Researcher: The target is a putative 4-hydroxy-4-methyl-2-oxoglutarate aldolase from Actinomycetota.

Target sequence: MDRLGVLDSRIQAVWPGARVAGPALTIWTRAGDNLLIHQALTVVRPGDVIVVNGEGDESRALIGELIGGRAKARGCAGFVIDGAIRDAEGLGELGMPVFARAVTPAGPYKNGPGRMHETIAVGGVAVAPGDILIGDADGVVMVPQARAAEIADAAEAVLRKEDGMRAEIERGA

Starting binder sequence: MTLEEILKSKGSLNKAIVVLLSRLFKAKKEGDEDGIEELKKEVSDVSDPDVKKMMKNILEFFISR

The two are predicted to dock like this:
């Protein structure tokens, strides 16, 4: 875990029990605007996590239940948004995992500008296309794709040590 | 340890996904097609249907690309 990118603690599940894991489809959009999120829905693949730099704006929701439903229909694994969302209860009823900085009822602009498929900052962490996002009740971490083998080998070595310590404890050591 | 065994421990989703990635990239780097197939089988044995789907999608993303 020490080599993983931990997103800002304000980015949290918007409904209880939301969990997500998958490769990033990255979006930057200006504050309060969702044009590029709509465009991402035309290219999202099953298992993608839509990851949005919304400039940390908490004043306007970038997605709600309608976008959540369209994403679910495309097999999207979930959203990680450095920004605000609405319809948290409806997103939970859909079973669409969403992690966001804030929840607000105000709607977005749809004018752009934005970019897709570039490295972005989300929750203070640089996220490149294809990096793995993992979200649960404690928040969101990122495993960089370029370093995934190195990081995963280090984490597995820690797990082997922990298993050995558990075995010693079980034998009364 | 199997992925299912890891998933039954506390704080387990992050650990299980990291281990999945470790085993996948090691097998890819070494050209270990049998290792990739064993990993697919291990994922199919995951009891949590949401996590199984996440893992299958991650495998598909990296195997096909």
């Amino acid at each position: 875990m020490d080599r993983l990118g931990v997103l800002d603690s304000r980015i949290q599940a918007v409904w209880p029990g939301a969990r997500v894991a998958g490769p990033a489809l990255t979006i930057w959009t200006r504050a309060g605007d969702n044009l590029l999120i709509h465009q991402a829905l035309t290219v999202v693949r099953p298992g993608d996590v839509i990851v949005v730099n919304g400039e940390g704006d908490e004043s306007r929701a970038l997605i709600g239940e309608l976008i959540g439903g369209r994403a679910k229909a495309r097999g999207c694994a979930g959203f990680v948004i450095d920004g605000a969302i609405r319809d948290a209860e409806g997103l939970g009823e859909l079973g669409m995992p969403v992690f966001a900085r804030a929840v607000t009822p105000a709607g977005p602009y749809k004018n752009g500008p934005g970019r897709m498929h570039e490295t972005i900052a989300v929750g203070g962490v640089a996220v490149a296309p294809g990096d793995i996002l993992i979200g649960d009740a404690d928040g969101v971490v990122m495993v960089p794709q370029a370093r995934a083998a190195e990081i995963a080998d280090a984490a597995e070595a820690v797990l082997r040590k922990e298993d050995g310590m558990r075995a010693e404890i079980e034998r009364g050591a | 340890m199997t992925l299912e065994e890891i998933l039954k421990s506390k704080g387990s989703l992050n650990k299980a996904i990291v281990v999945l990635l470790s085993r996948l990239f090691k097998a890819k780097k070494e050209g270990d097609e049998d290792g990739i197939e064993e990993l697919k089988k291990e994922v199919s044995d995951v009891s949590d249907p949401d996590v199984k789907k996440m893992m299958k999608n991650i495998l598909e993303f990296f195997i096909s690309r």

Modeller: Every structure and binding outcome here is a prediction from a modelled interface, not a measurement.

Researcher: Would Leu13 to Phe and Ser22 to Ala, in the binder's second helix, be expected to raise or lower binding?

Modeller: Raise it, most likely. Leu13 rests against target Ile134, while the larger Phe also reaches Arg19, Val20 and Ala21, plausibly burying more nonpolar surface. Ala22 stays against target Ala152 but gives up serine's hydrogen bonds to Asp153 and Glu156. Neither substitution can be credited alone, and both carry forward.

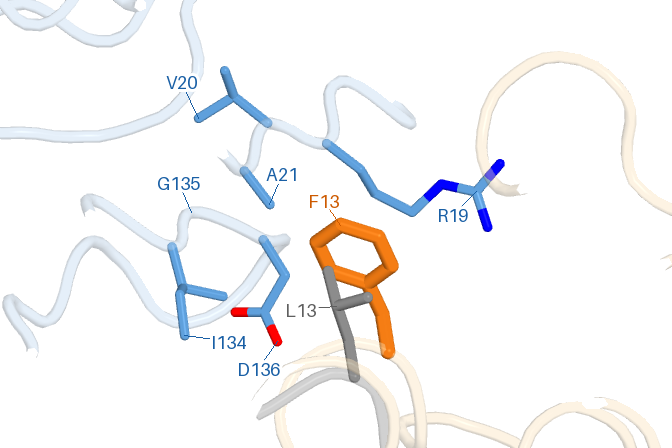
Leu13 to Phe, with the old side chain gray, the new one orange, and target residues including Arg19 and Ile134 blue. Only one of the repeated predictions is pictured each time, with dashes for its possible hydrogen bonds; the text goes by what most predictions agree on, which may be fewer bonds.

Researcher: Is a design adding Asn14 to Ser, Phe25 to Ala and Arg65 to Gln worth synthesizing for tighter binding?

Modeller: Yes, it is predicted to bind better. In the second helix, Ser14 trades packing against target Ile134 for a hydrogen bond to Asp136. Ala25 meets target Ala148 and Ala149, where Phe met only Ala148, suggesting a closer fit. The binder's terminal residue, previously free, now grazes target Gln145. All three join the best design so far.

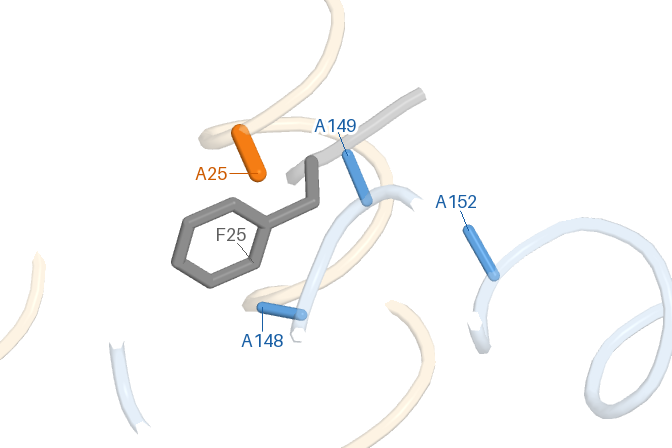
Phe25 to Ala beside target Ala148, Ala149 and Ala152.

Researcher: Characterise the outcome of Gly11 to Ile, Lys15 to Leu and Met54 to Ser.

Modeller: Impaired binding is predicted, so they are dropped. Ile11, in a loop, gains contact with target Glu162, while Leu15 loses lysine's salt bridge to that residue and moves from target Leu159 to Val158. In the fourth helix, Met54 covers target Arg19, Val20 and Ala21, whereas the short serine hardly reaches Ala21.

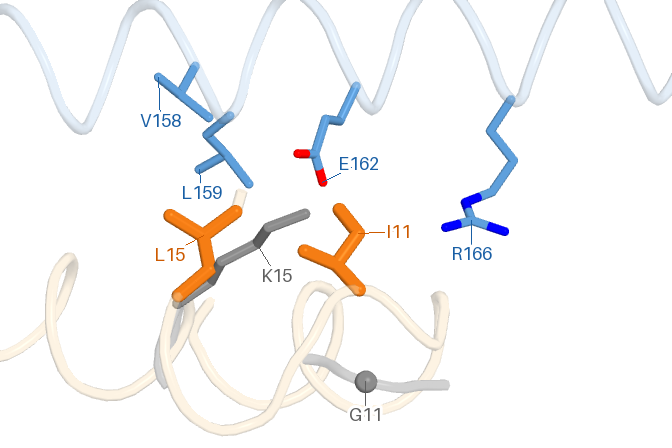
Lys15 to Leu and Gly11 to Ile near target Val158, Leu159 and Glu162.

Researcher: How do you rate Leu21 to Ala, Lys26 to Ala and Asn57 to Gln?

Modeller: Neutral in the prediction, and they are not kept. Ala21 loosens leucine's hold on target Ile132 and Val143, but Ala26 settles against target Ala149 and binder Val18 against target Val143, perhaps compensating. Gln57 meets target Gly47 just as Asn does.

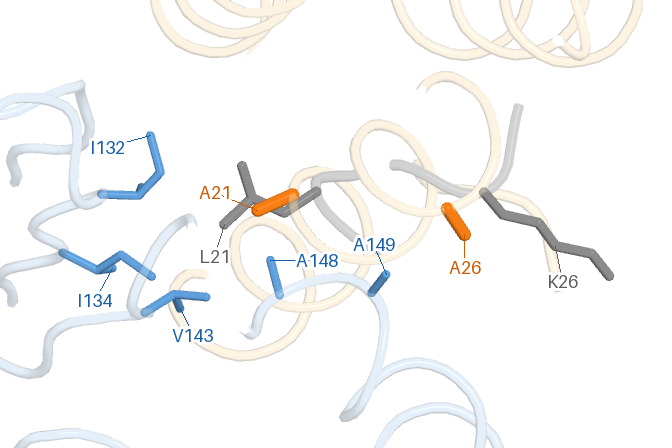
Leu21 to Ala and Lys26 to Ala with target Ile132, Val143 and Ala149.

Researcher: Should Ser14 to Asp, Met54 to Leu and Phe61 to Tyr be considered a gain-of-binding design?

Modeller: No, it is expected to lose binding. Asp14 replaces the hydrogen bond to target Asp136 with a nearby like charge. The branched Leu54 only brushes the patch that methionine covers. Further along the fourth helix, Tyr61 keeps target Pro23 and hydrogen-bonds to Gln145, but loses Gly130 and Ile132. Any of these could contribute.

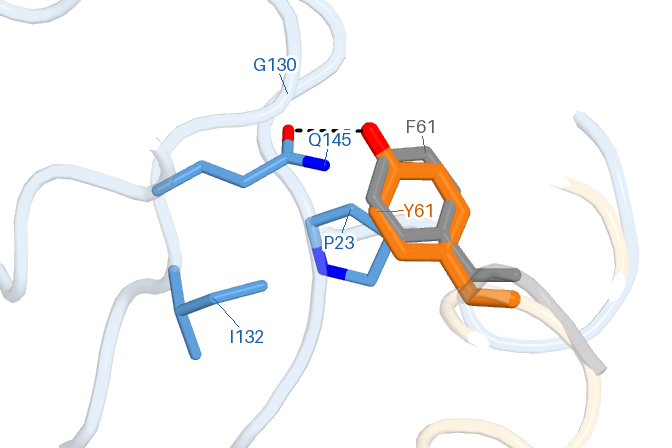
Phe61 to Tyr among target Pro23, Gly130, Ile132 and Gln145.

Researcher: Do Gly11 to Ile and Met54 to Ser hurt or help when Lys15 is retained?

Modeller: They hurt predicted binding severely. Ile11 now reaches target Leu159 and Arg166, while binder Lys15 loses its contact with Leu159. Ser54 again gives up most of methionine's packing. An uncovered patch and a displaced lysine are both plausible costs.

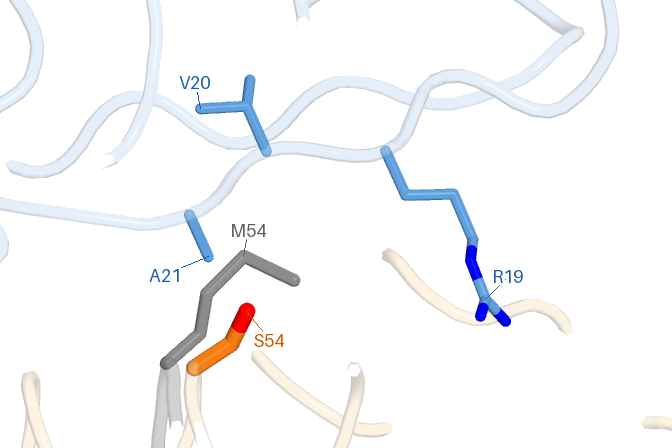
Met54 to Ser opposite target Arg19, Val20 and Ala21.

Researcher: Against the best design so far, would Phe13 to Gln and Gln65 to Ser raise or lower binding?

Modeller: Lower it sharply, by the prediction. Gln13 touches and hydrogen-bonds to target Arg19, but loses the ring's contacts with Val20, Ala21 and Ile134. Binder position 65 skims target Gln145 either way, so lost nonpolar packing seems the likelier cause.

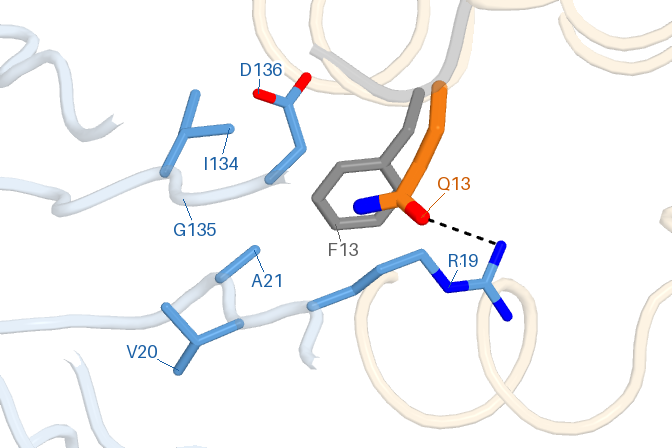
Phe13 to Gln with target Arg19, Val20, Ala21 and Ile134.

Researcher: Is Val18 to Ile with Gly35 to Ala worth making for tighter binding?

Modeller: Probably not; computed binding looks unchanged. Val18 lightly touches target Ile134, Val143 and Ala155, and the longer isoleucine sits more firmly on Ile134 without evident benefit. Position 35, in the binder's third helix, has no lasting target contact in either form. Neither is kept.

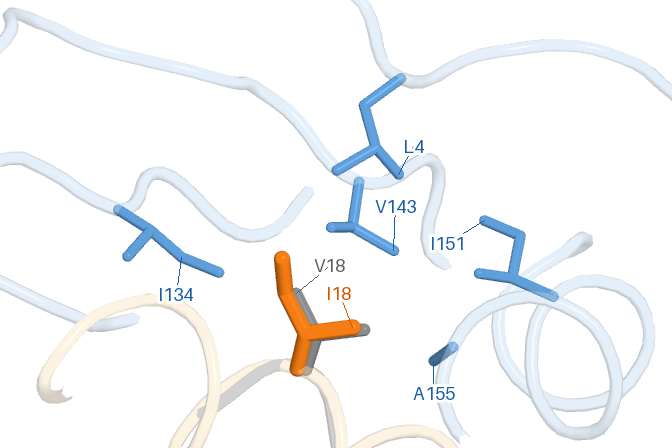
Val18 to Ile near target Ile134, Val143 and Ala155.

Researcher: What is the outcome of Phe61 to Met and Gln65 to Thr?

Modeller: Impaired binding, as modelled. Met61 retains target Pro23 and Ile132 but not Gly130 or Gln145, and Thr65 loses a faint contact with Gln145. Binder Ile58 and Phe62 also lose packing, so the flat ring may support its neighbours better than a flexible chain does.

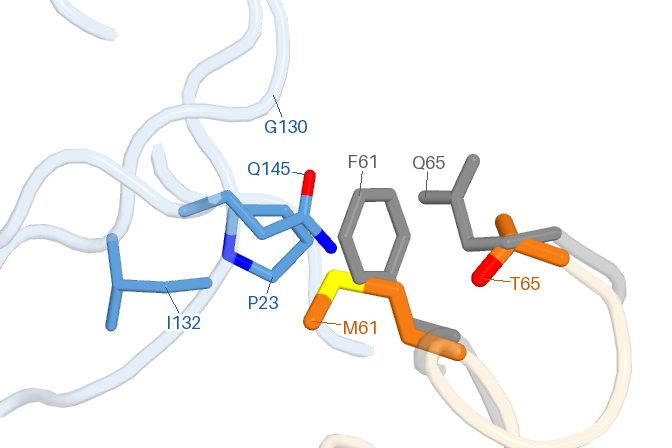
Phe61 to Met and Gln65 to Thr beside target Pro23, Ile132 and Gln145.

Researcher: Rate Ser9 to Arg together with Ala22 to Arg.

Modeller: Most likely neutral, so neither carries forward. In the loop, Arg9 forms a salt bridge with target Asp163 but lies near positive Arg166, which serine only grazes. Arg22 keeps target Ala152 and adds salt bridges to Asp153 and Glu156, while binder Ile6 loses target Leu159. Surface charge pairs compete with water, which may limit their value.

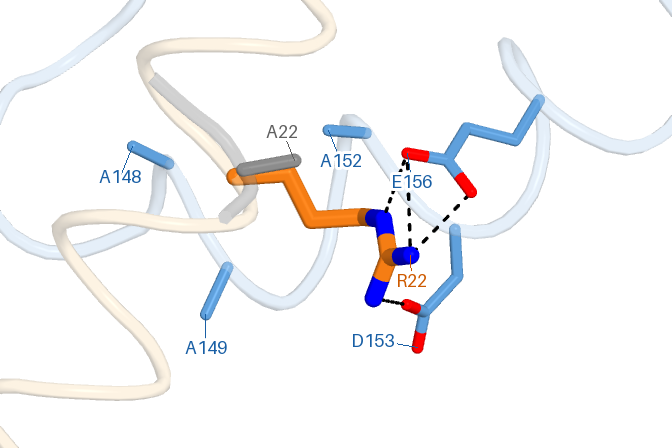
Ala22 to Arg with target Ala152, Asp153 and Glu156.

Researcher: Does a design with Ala22 to Pro, Asp48 to Glu and Ile58 to Val gain binding?

Modeller: No, a large loss is predicted. Pro22 adds target Ile151 to alanine's contact with Ala152, and Glu48 preserves its loop's salt bridge to target Arg19. The shorter Val58 largely withdraws from target Ala21. These contacts hardly explain so large a drop; proline, lacking a backbone amide hydrogen, may disturb the second helix.

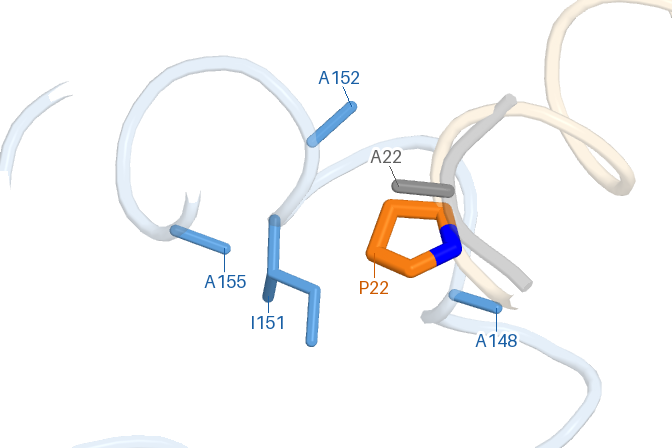
Ala22 to Pro next to target Ile151 and Ala152.

Researcher: Say whether Phe13 to Met, Leu21 to Gln and Arg23 to Ala hurt or help.

Modeller: They are expected to hurt. Of phenylalanine's target partners, Met13 keeps only Arg19. Gln21 still meets target Ile132 and Val143, but puts a polar amide against these hydrophobic side chains. Ala23 loses the salt bridge to target Glu156, although binder Lys26 takes it up.

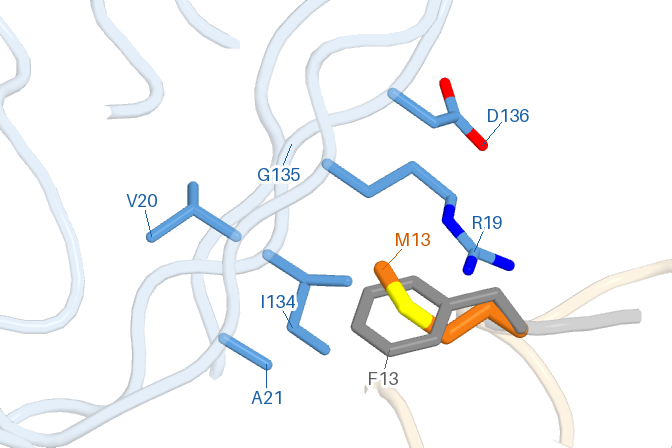
Phe13 to Met near target Arg19, Val20, Ala21 and Ile134.

Researcher: Would Ser14 to Gly and Met54 to Glu raise or lower binding?

Modeller: Lower it greatly, in the model. Gly14 has no hydroxyl for target Asp136, and glycine tends to destabilise helices. Glu54 keeps target Val20 and hydrogen-bonds to the backbone of Ala21, but loses packing on Arg19 and may pay for burying an acidic group. Binder Lys15 also loses its salt bridge.

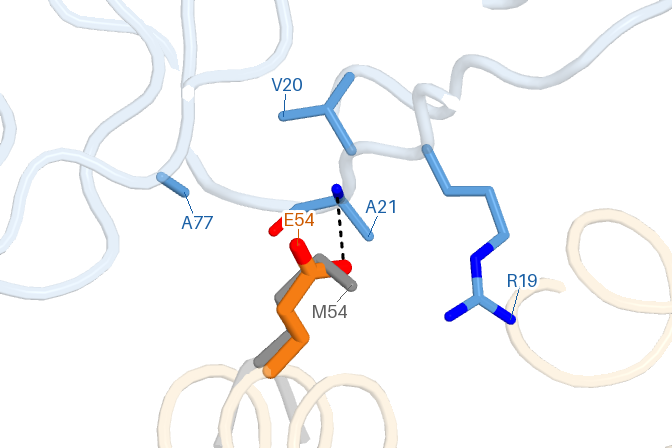
Met54 to Glu with target Arg19, Val20, Ala21 and Ala77.

Researcher: Is Ile17 to Trp with Ala22 to Leu worth synthesizing?

Modeller: No, it is predicted to bind far worse. Trp17 touches target Ala21 and Ile134, as isoleucine does, and Leu22 adds target Ile151. However, binder Ile6 and Lys15 leave target Leu159, and binder Arg23 parts from target Glu156. The added bulk may shift the second helix.

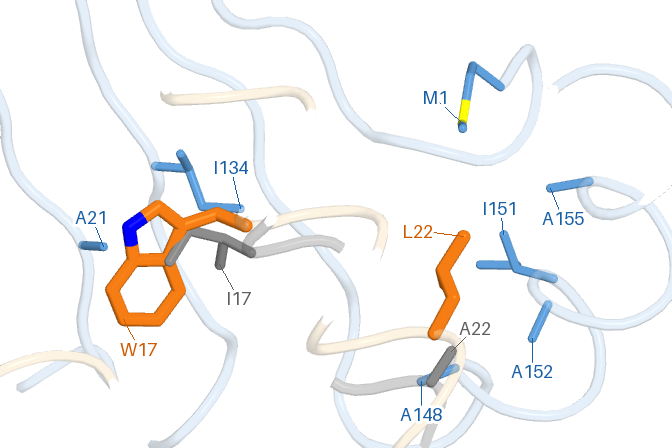
Ala22 to Leu and Ile17 to Trp among target Ala21, Ile134, Ile151 and Ala152.

Researcher: How would you characterise Phe13 to Ser with Ser14 to Glu?

Modeller: Computed binding is impaired. Ser13 leaves only a glancing contact with target Arg19 where the ring covered a broad patch. Glu14 reaches target Ile134 and Val141, but swaps the hydrogen bond to Asp136 for probable charge repulsion.

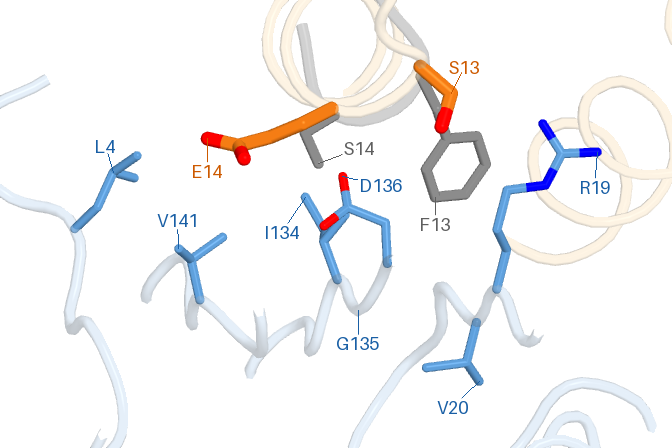
Phe13 to Ser and Ser14 to Glu beside target Arg19, Ile134, Asp136 and Val141.

Researcher: Rate Phe13 to Trp, Ser14 to Asp and Asn57 to Gln.

Modeller: Harmful, according to the prediction. Trp13 keeps most of phenylalanine's contacts and hydrogen-bonds to target Asp136, though it loses Val20. Asp14 again sets a negative charge beside target Asp136, and Gln57 stays on target Gly47. The cost could come from that charge, so tryptophan's own effect is unresolved.

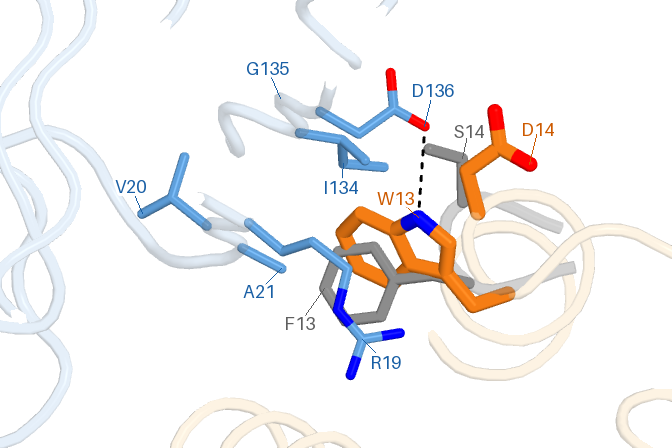
Phe13 to Trp and Ser14 to Asp with target Arg19, Ile134 and Asp136.

Researcher: Should Phe13 to Asn with Ala25 to Pro count as a gain in binding?

Modeller: No, predicted binding falls steeply. The binder cannot be placed reliably, so its new contacts are unknown. Removing the ring from the patch around target Val20 could matter, as could putting proline in the helix facing target Ala148 and Ala149.

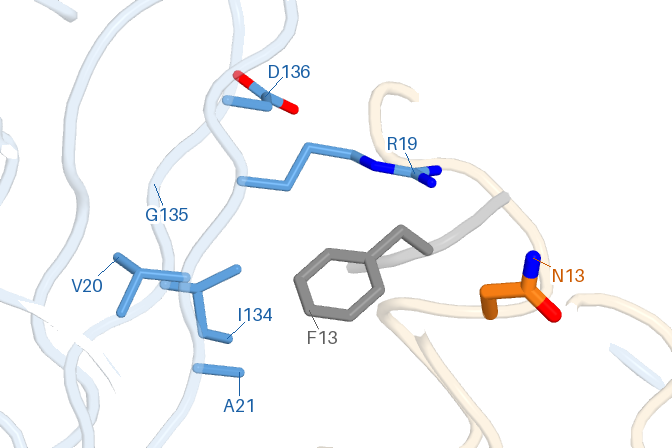
Phe13 to Asn, drawn with target Arg19, Val20, Ala21 and Ile134.

Researcher: Do Lys15 to Leu and Asp34 to Glu hurt or help?

Modeller: Neither, as predicted, and they are not kept. Leu15 lies against target Val158 and Leu159, shedding both lysine's attraction to Glu162 and its likely repulsion from Arg166, effects that may cancel. Position 34, in the binder's third helix, makes no stable target contact either way.

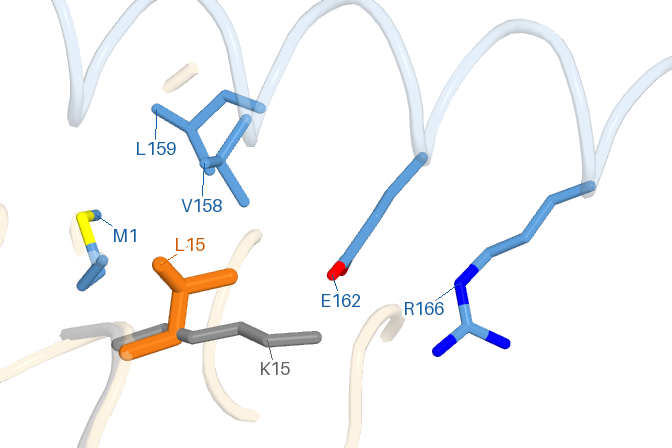
Lys15 to Leu near target Val158, Leu159, Glu162 and Arg166.

Researcher: Which design is best overall?

Modeller: The one combining Leu13 to Phe, Asn14 to Ser, Ser22 to Ala, Phe25 to Ala and Arg65 to Gln. It is predicted to bind far better than the starting binder, with a confidently modelled interface.

Its sequence: MTLEEILKSKGSFSKAIVVLLARLAKAKKEGDEDGIEELKKEVSDVSDPDVKKMMKNILEFFISQ

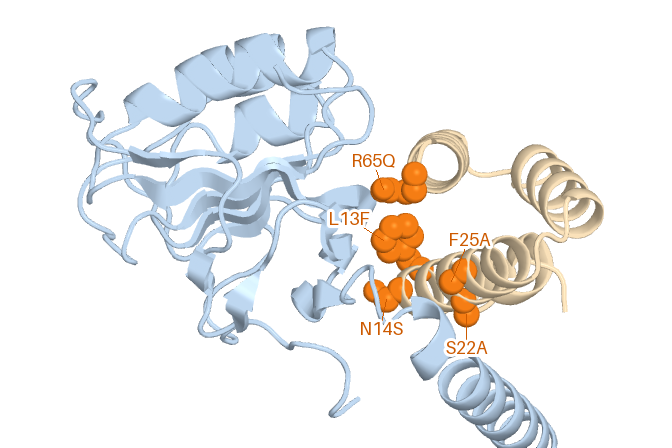
The whole final complex, with the target pale blue, the binder pale orange, and side chains that differ from the start as orange spheres.

Researcher: What does this target want from a binder?

Modeller: The predictions favor a hydrophobic face on the binder's second and fourth helices, though grouped substitutions make each position's role an inference. Binder Phe13, Ile17, Met54 and Ile58 cover the patch formed by target Arg19, Val20, Ala21 and Ile134, with an aromatic ring favored at 13 and a long, unbranched, nonpolar chain at 54. Binder Phe61 supplies another ring against target Pro23 and Ile132, and a small, neutral hydrogen-bond donor at 14 suits target Asp136.

Alanine serves at binder positions 22 and 25, although 22 also tolerates arginine, and extra salt bridges bring no evident gain. The predictions argue against small or polar residues at 13 and 54, acids at 14, added hydrophobic bulk at 17 and 22 together, and proline in the second helix.